Student: What chemical problem does this site on the bacterial DUF2200 domain-containing protein pose for a nanobody?

Tutor: It mixes charge with grease. Helices rich in lysine and arginine lie beside a hydrophobic loop, so a binder has to cover nonpolar surface without burying charges that lack a partner. All the structures and outcomes we discuss are computed predictions about the interface, not measurements.

Student: The target sequence is: MAGHRIFGTPVAAVYPHYLAKVERKGHTKAELDTVIEWLTGFDDRALAQHLADETSFEDFFAAAHLNPNAPLITGVICGVRIEELEDPLMRQIRYLDKLVDEVAKGRPMAKVLRTT

The starting nanobody is: DVQLVESGGGLVQAGGSLRLSCAASGFTFDIYHMYWGRQAPGKGREWVSGIDPDGYEIAYASSVKGRFTISRDNAKNTLYLQMNNLKPEDTALYYCARSIILTNDPDSFDYWGQGTQVTVSS

Modelled complex:
């Protein structure tokens, strides 16, 4: 796949929009940060540092320890079927998009955070 | 200032075609997902189609799939909607919108234009 513009985009440029999405639906920053941290393995301090440093999506996921259950995140997000994406970084970004969408829709956190 | 200016609407007979354009300015166009939405009289905003910043990921509402084609030209900061086989139920104000995130919820659009009217007569 050709390089995607989102790869070089700071996560901090997108994060306020994720936050607005979940808060508009009555959900919290804590819930948002929980799904980001579950997916990436970051704790609160590391996440805050990446946001402050304006870490790109590419470098963000390169530094992450992706949750081993991330491949259980399947299905469609906005017309995109996640398990059919060939580029691993694009797939990781769409995992995040899917989790954020599920929080916004009020899916129980126990189901959002995939377990075997 | 962010501007999204739609054009190409009008009156058309059922079965006809129209091509909408949306000229973007005041922001970095090629990092945004771009969308077409529509609003029929007395109805809420409806998501119609979306395209990612690079033009790879494209999606359509089921009511328009196979008839409408979204595209973008990042060199010209322009979004397009080719509408074929138009039906009276396609009558609406069509607007383009942006979001930095992938979404099919119009409430997640962070800016949208004033729109261009499409009227399809039977």
């Amino acid at each position: 796949m050709a390089g995607h513009r989102i790869f070089g985009t700071p996560v901090a440029a997108v994060y306020p929009h994720y936050l607005a999405k979940v808060e508009r639906k009555g959900h919290t920053k804590a819930e948002l940060d929980t799904v980001i941290e579950w997916l990436t393995g970051f704790d609160d301090r590391a996440l805050a540092q990446h946001l402050a440093d304006e870490t790109s999506f590419e470098d963000f996921f390169a530094a992450a320890h992706l949750n081993p259950n991330a491949p259980l995140i399947t299905g469609v997000i906005c017309g995109v079927r996640i398990e059919e994406l060939e580029d691993p970084l694009m797939r990781q970004i769409r995992y995040l998009d899917k989790l954020v969408d599920e929080v916004a829709k009020g899916r129980p956190m126990a189901k959002v955070l995939r377990t075997t | 200032d962010v501007q999204l200016v739609e054009s190409g609407g009008g009156l058309v007979q059922a079965g006809g075609s129209l091509r909408l354009s949306c000229a973007a300015s005041g922001f970095t166009f090629d990092i945004y997902h771009m969308y077409w939405g529509r609003q029929a009289p007395g109805k809420g905003r409806e998501w119609v189609s979306g395209i990612d910043p690079d033009g790879y990921e494209i999606a359509y509402a089921s009511s328009v799939k196979g008839r409408f084609t979204i595209s973008r030209d990042n060199a010209k900061n322009t979004l397009y909607l080719q509408m074929n086989n138009l039906k009276p139920e396609d009558t609406a104000l069509y607007y383009c919108a942006r979001s930095i995130i992938l979404t099919n919820d119009p409430d997640s659009f962070d800016y949208w234009g004033q729109g261009t009217q499409v009227t399809v007569s039977s």

Numbering each chain sequentially, with no antibody scheme, how do they meet?

Tutor: The binder's CDR1 and CDR2 loops meet target H4, R5, V80 and R94. CDR3 lays I100, I101 and L102 across the helices and hydrophobic loop, while its D105 and D107 pair with target K25. Each candidate is built on, and compared with, the best design so far, called the reference.

Student: What do the binder mutations I100T and D105Q do?

Tutor: The modelled interface deteriorates sharply. In the reference, I100 rests against target V14 and H17, and D105 forms a salt bridge with target K25. The candidate cannot be placed reliably, so lost hydrophobic surface and lost charge are only plausible causes.

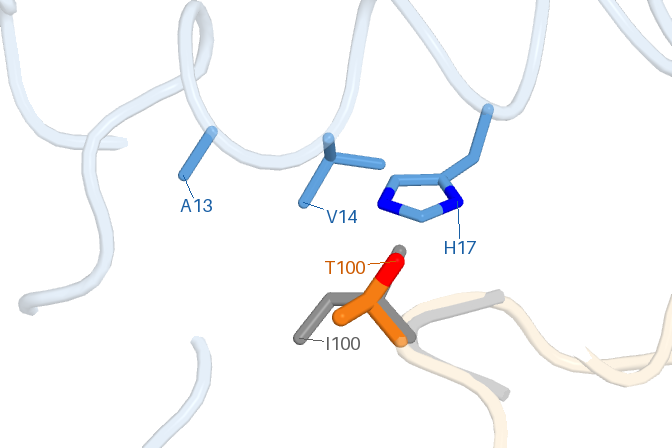
I100T beside target A13, V14 and H17, with the old side chain gray, the new one orange and target residues blue. Each close-up shows one of several predicted models, with close polar atoms joined by dashes; the text follows the consensus of the predictions, so the two can differ.

Student: How about I31S, T103W and S108D?

Tutor: Predicted binding is reduced. The original residues only graze the target: I31 at T9, T103 at K21 and C78, and S108 at K21 and R24. Tryptophan may be too bulky here, but the candidate's position is too uncertain to tell.

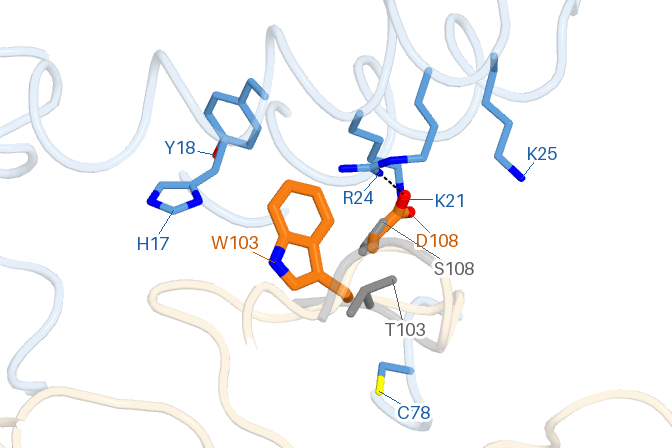
T103W and S108D near target K21, R24, K25 and C78.

Student: And I58T with S108D?

Tutor: Predicted binding is greatly improved, and this becomes the reference. Where serine hardly reached, D108 lies against target K21 and forms salt bridges with both K21 and R24. T58 gains only a glancing contact with target G79. The charge pairing is the likelier cause, although the mutations arrive together.

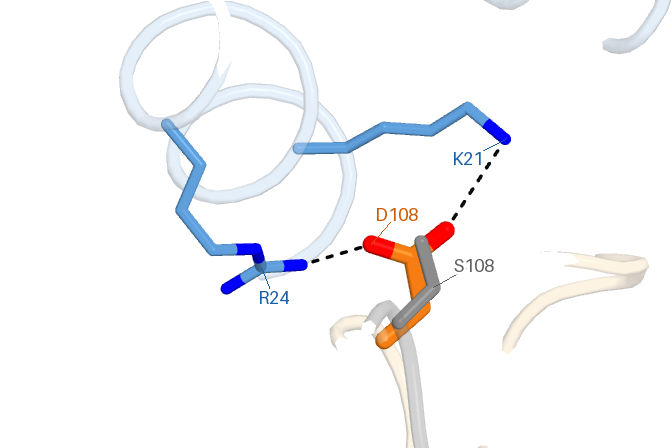
S108D with target K21 and R24.

Student: What happens with E57D, S99A and I100G?

Tutor: They are predicted to impair binding severely, and no dependable arrangement emerges. Binder S99 has no stable contact to lose, but E57 reaches target V80 and R94. Glycine at 100 removes the side chain covering target V14 and H17 and may also loosen CDR3.

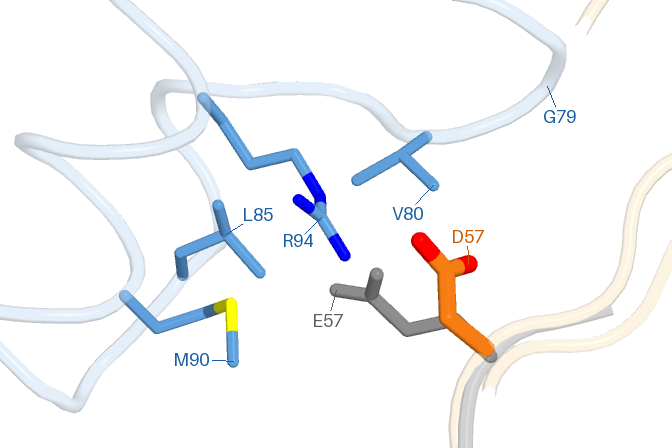
E57D overlaid on the reference's pose, near target V80, M90 and R94.

Student: What about Y56D, E57T and I100L?

Tutor: Predicted binding is essentially unchanged, so the reference stays. D56 still meets target H4. T57 gives up the salt bridge to target R94 and only brushes V80, while L100 keeps target H17 but loses V14. That salt bridge seems dispensable, unless another change compensates.

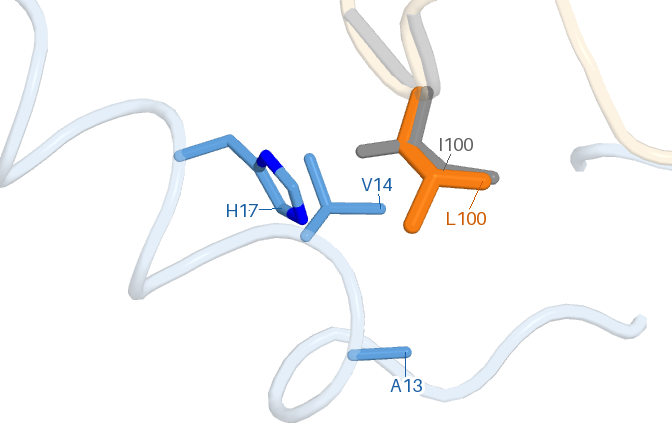
I100L beside target A13, V14 and H17.

Student: Suppose the mutations are H33Y, M34D and D108S?

Tutor: The modelled interface deteriorates greatly. Y33 gains a hydrogen bond to target R94, but S108 loses the salt bridges to target K21 and R24. Binder position 34 makes no lasting contact either way; it usually faces the nanobody core, where aspartate could be disruptive.

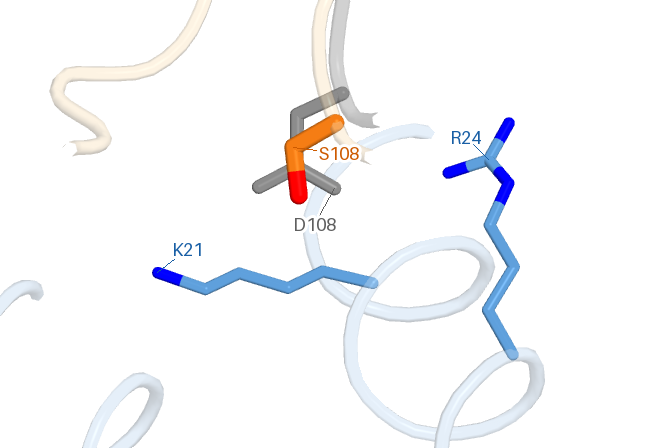
D108S with target K21 and R24.

Student: How do I100V and L102W fare?

Tutor: They reduce predicted binding. W102 keeps leucine's contacts with target I77, C78 and R94, adding V80 and a hydrogen bond to the I77 backbone. The shorter V100, however, loses target V14. That loss may outweigh the gains, or the large ring may fit less well than its contacts suggest.

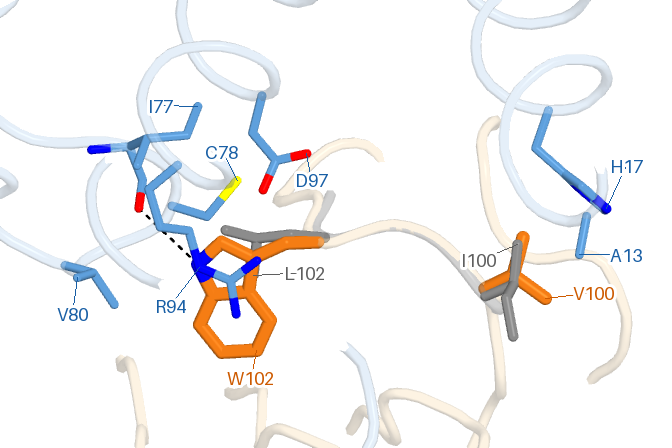
L102W and I100V among target H17, I77, C78, V80 and R94.

Student: And D30L with E57G?

Tutor: The modelled interface holds about level, and neither mutation is kept. L30 replaces a salt bridge to target R5 with packing against it, while G57 loses target V80 and R94. Again, glutamate at binder position 57 looks optional.

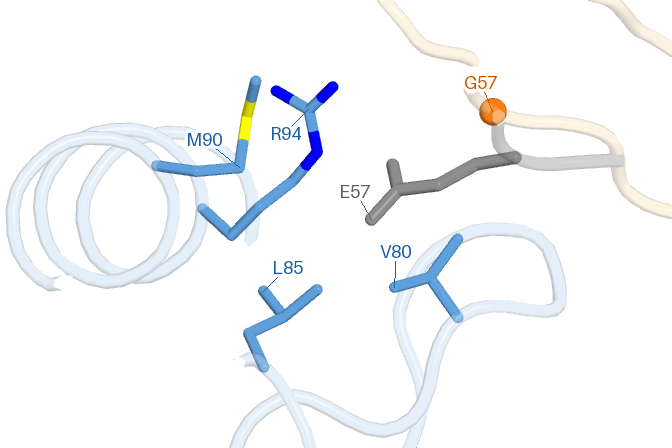
E57G near target V80, L85, M90 and R94.

Student: What comes of H33F, T103V and D108S?

Tutor: Predicted binding falls steeply. F33 settles against target R94 and V103 stays peripheral, but S108 again forfeits the pairing with target K21 and R24. Binder M34 is intact this time, which strengthens the suspicion that the lost charge matters.

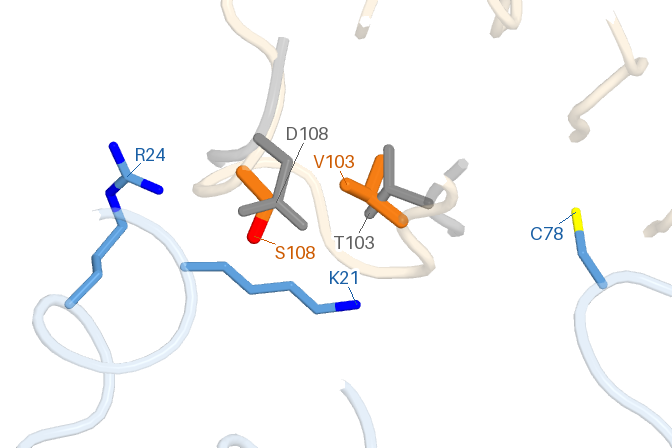
D108S and T103V with target K21, R24 and C78.

Student: What about D54K and D107Y?

Tutor: This pair is predicted to impair binding greatly. D54 hydrogen-bonds to target H4 and the R5 backbone, whereas lysine merely skims target A2. Y107 keeps the backbone hydrogen bond to target R24 but loses the salt bridge to K25. Removing acids from beside this basic surface is probably costly.

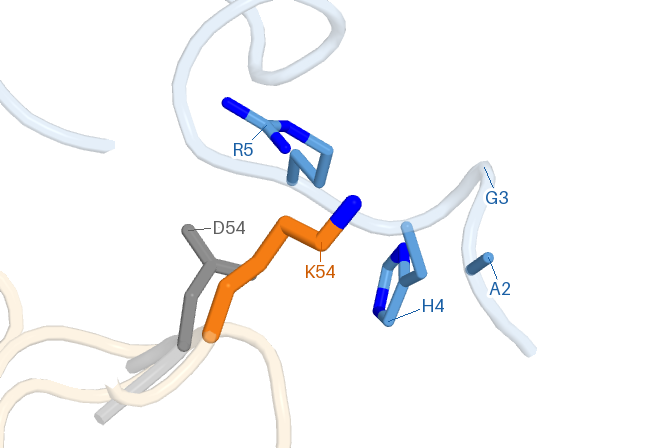
D54K beside target A2, G3, H4 and R5.

Student: And P53I, E57H and L102H together?

Tutor: The modelled interface deteriorates markedly. I53 gains target H4, I6 and M90, while H57 loses the salt bridge to target R94. H102 keeps leucine's neighbors and hydrogen-bonds to R94. Elsewhere, binder D54 loses its hydrogen bond to target H4. Burying a polar histidine may carry a penalty, but these mixed changes do not clearly explain so large a drop.

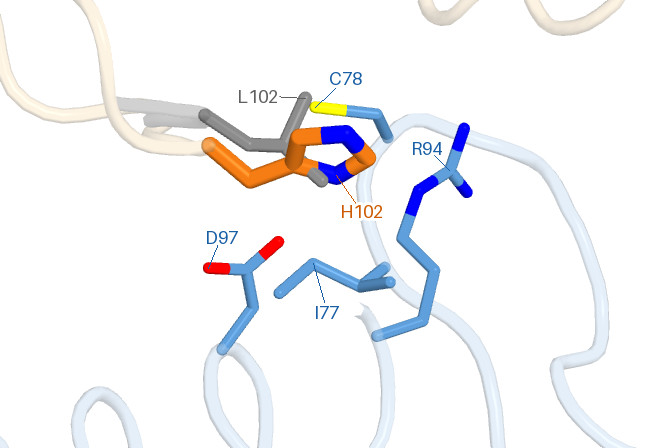
L102H among target I77, C78, R94 and D97.

Student: How does a candidate with H33Y, T58I and D108S do?

Tutor: Its predicted binding is much reduced. Y33 hydrogen-bonds to target R94, I58 loses its faint touch on target G79, and the salt bridges to target K21 and R24 vanish. Every D108S candidate suffers heavily, though each also puts a larger ring at binder position 33, so the cause is not isolated.

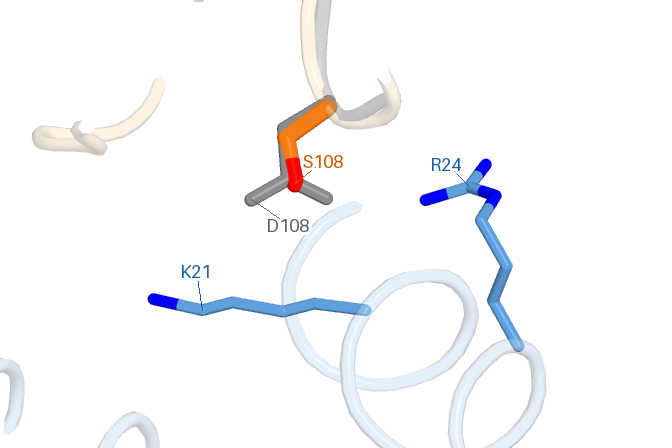
D108S beside target K21 and R24.

Student: What do D54Y, I100L and L102I give?

Tutor: They are predicted to impair binding. Y54 lies against target H4 and R5 without aspartate's hydrogen bonds. L100 keeps target V14 but loses H17, and I102 trades target I77 for D97. Since I100L appears in an earlier neutral candidate, the other mutations are likelier culprits.

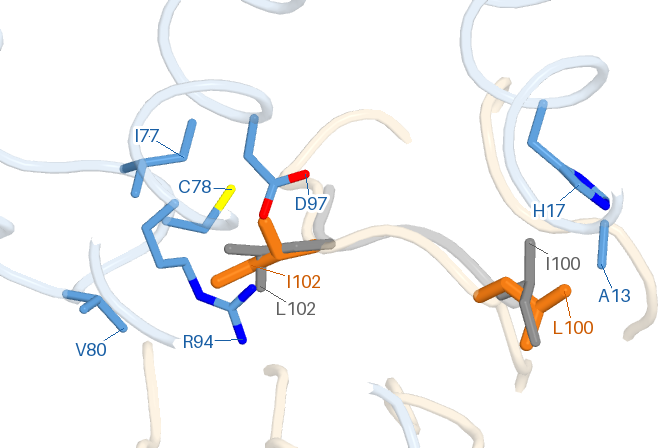
L102I and I100L near target H17, I77, C78, R94 and D97.

Student: What about H33N, Y56D and E57T?

Tutor: The modelled interface improves, making this the new reference. N33 withdraws from target R94, D56 only brushes target H4, and T57 rests on target V80 without the salt bridge to R94. Target C78 gains binder A59 as a neighbor and largely loses binder N104. These contacts do not readily explain the gain. The earlier neutral candidate shares Y56D and E57T, which suggests that adding H33N, keeping I100, or both make the difference.

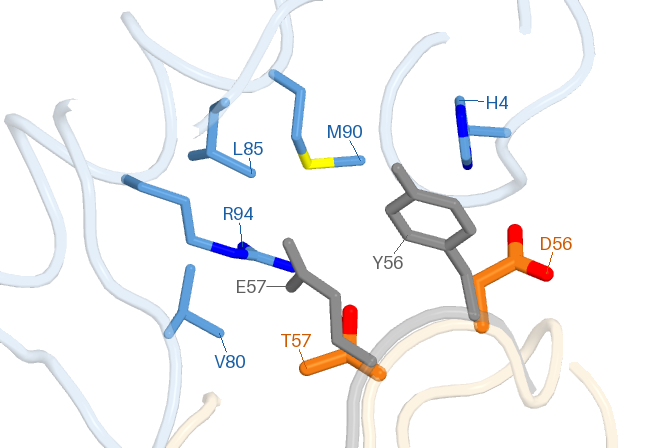
E57T and Y56D near target H4, V80 and R94.

Student: And D54Y with N104F?

Tutor: Predicted binding is sharply reduced. Y54 keeps target H4 and the hydrogen bond to the R5 backbone, but no longer nestles against R5. F104 makes firmer contact with target C78. A small acid may suit the arginine's surroundings better, although phenylalanine could share the blame.

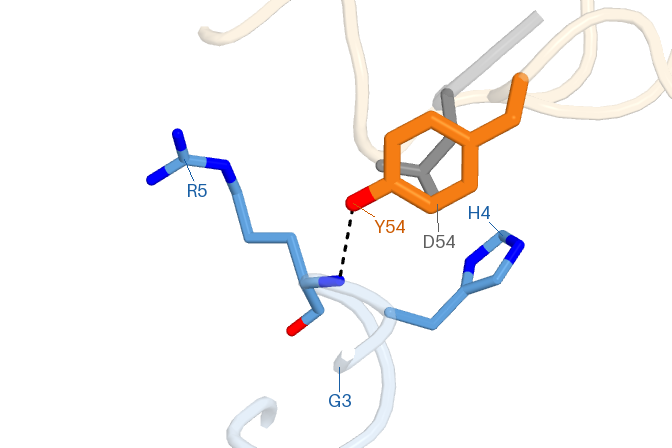
D54Y beside target G3, H4 and R5.

Student: What follows from D30S, P53W and D54W?

Tutor: The modelled interface deteriorates. W53 leaves target R5 and spreads over H4, I6, M90, I93 and R94. Meanwhile, S30 loses its salt bridge to R5, W54 loses the hydrogen bond to that residue's backbone, and binder D107 loses its pairing with target K25. The added surface apparently cannot repay those polar losses.

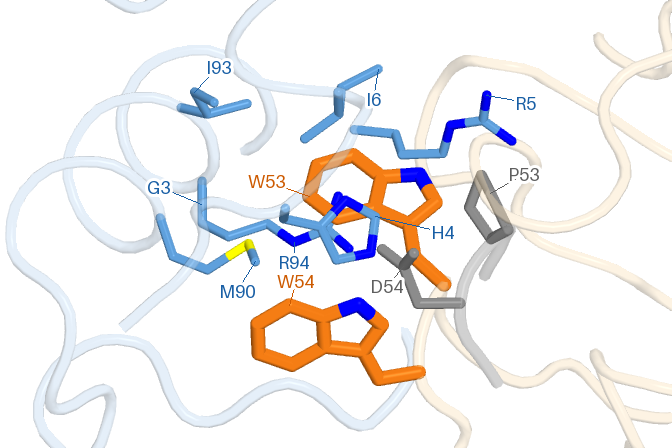
P53W and D54W among target H4, R5, I6, M90, I93 and R94.

Student: How about D56L, L102Y and T103W?

Tutor: They are predicted to impair binding heavily. In the reference, D56 and T103 are marginal, while L102 sits against target C78 and R94. Adjacent large rings might crowd this region, but the candidate has no trustworthy placement from which to read new contacts.

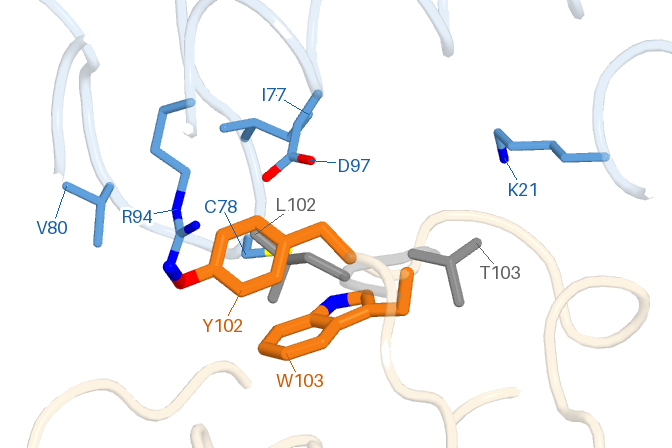
L102Y and T103W near target K21, I77, C78 and R94.

Student: And D56T with I100V?

Tutor: Predicted binding is reduced. Binder position 56 only grazes target H4 with either residue, whereas V100 keeps target H17 and again loses V14. Isoleucine's extra carbon plausibly supplies the reach to cover both.

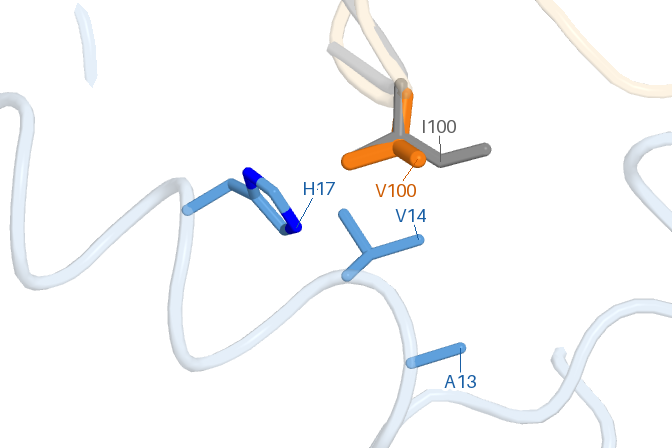
I100V beside target A13, V14 and H17.

Student: Which design comes out best overall?

Tutor: The one carrying I58T and S108D, followed by H33N, Y56D and E57T. Its interface is modelled with confidence, and its predicted binding is greatly improved over the start.

Its sequence is: DVQLVESGGGLVQAGGSLRLSCAASGFTFDIYNMYWGRQAPGKGREWVSGIDPDGDTTAYASSVKGRFTISRDNAKNTLYLQMNNLKPEDTALYYCARSIILTNDPDDFDYWGQGTQVTVSS

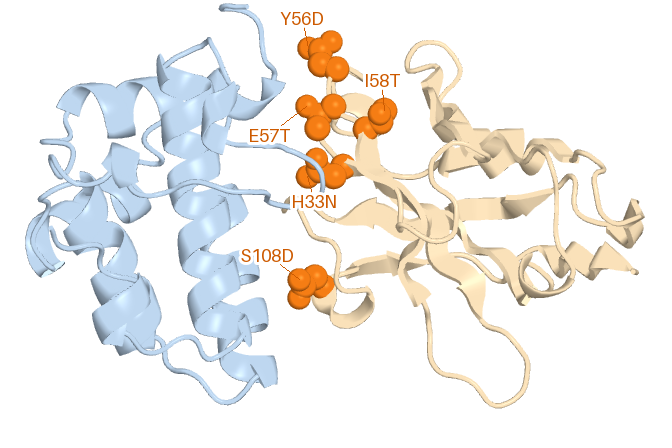
The whole final complex, with the target pale blue, the binder pale orange and side chains that differ from the start as orange spheres.

Student: So what does this target want from a binder?

Tutor: The predictions favor an aliphatic center flanked by acids. In the center, binder I100 spans target V14 and H17, I101 meets target H17, Y18 and K21, and L102 covers target C78 and R94. On one flank, binder D105 and D107 pair with target K25, and D108 with target K21 and R24. On the other, binder D54 fits against target H4 and R5 and hydrogen-bonds to the backbone there. Small polar residues suit binder positions 33, 56 and 57, and a salt bridge to target R94 appears unnecessary.

The predictions disfavor removing the acids at binder positions 54, 105, 107 and 108, shortening I100, or placing rings at 102 and 103. These preferences are inferred from combined mutations, but across them, extra contacts from bulky residues repeatedly fail to improve the modelled interface.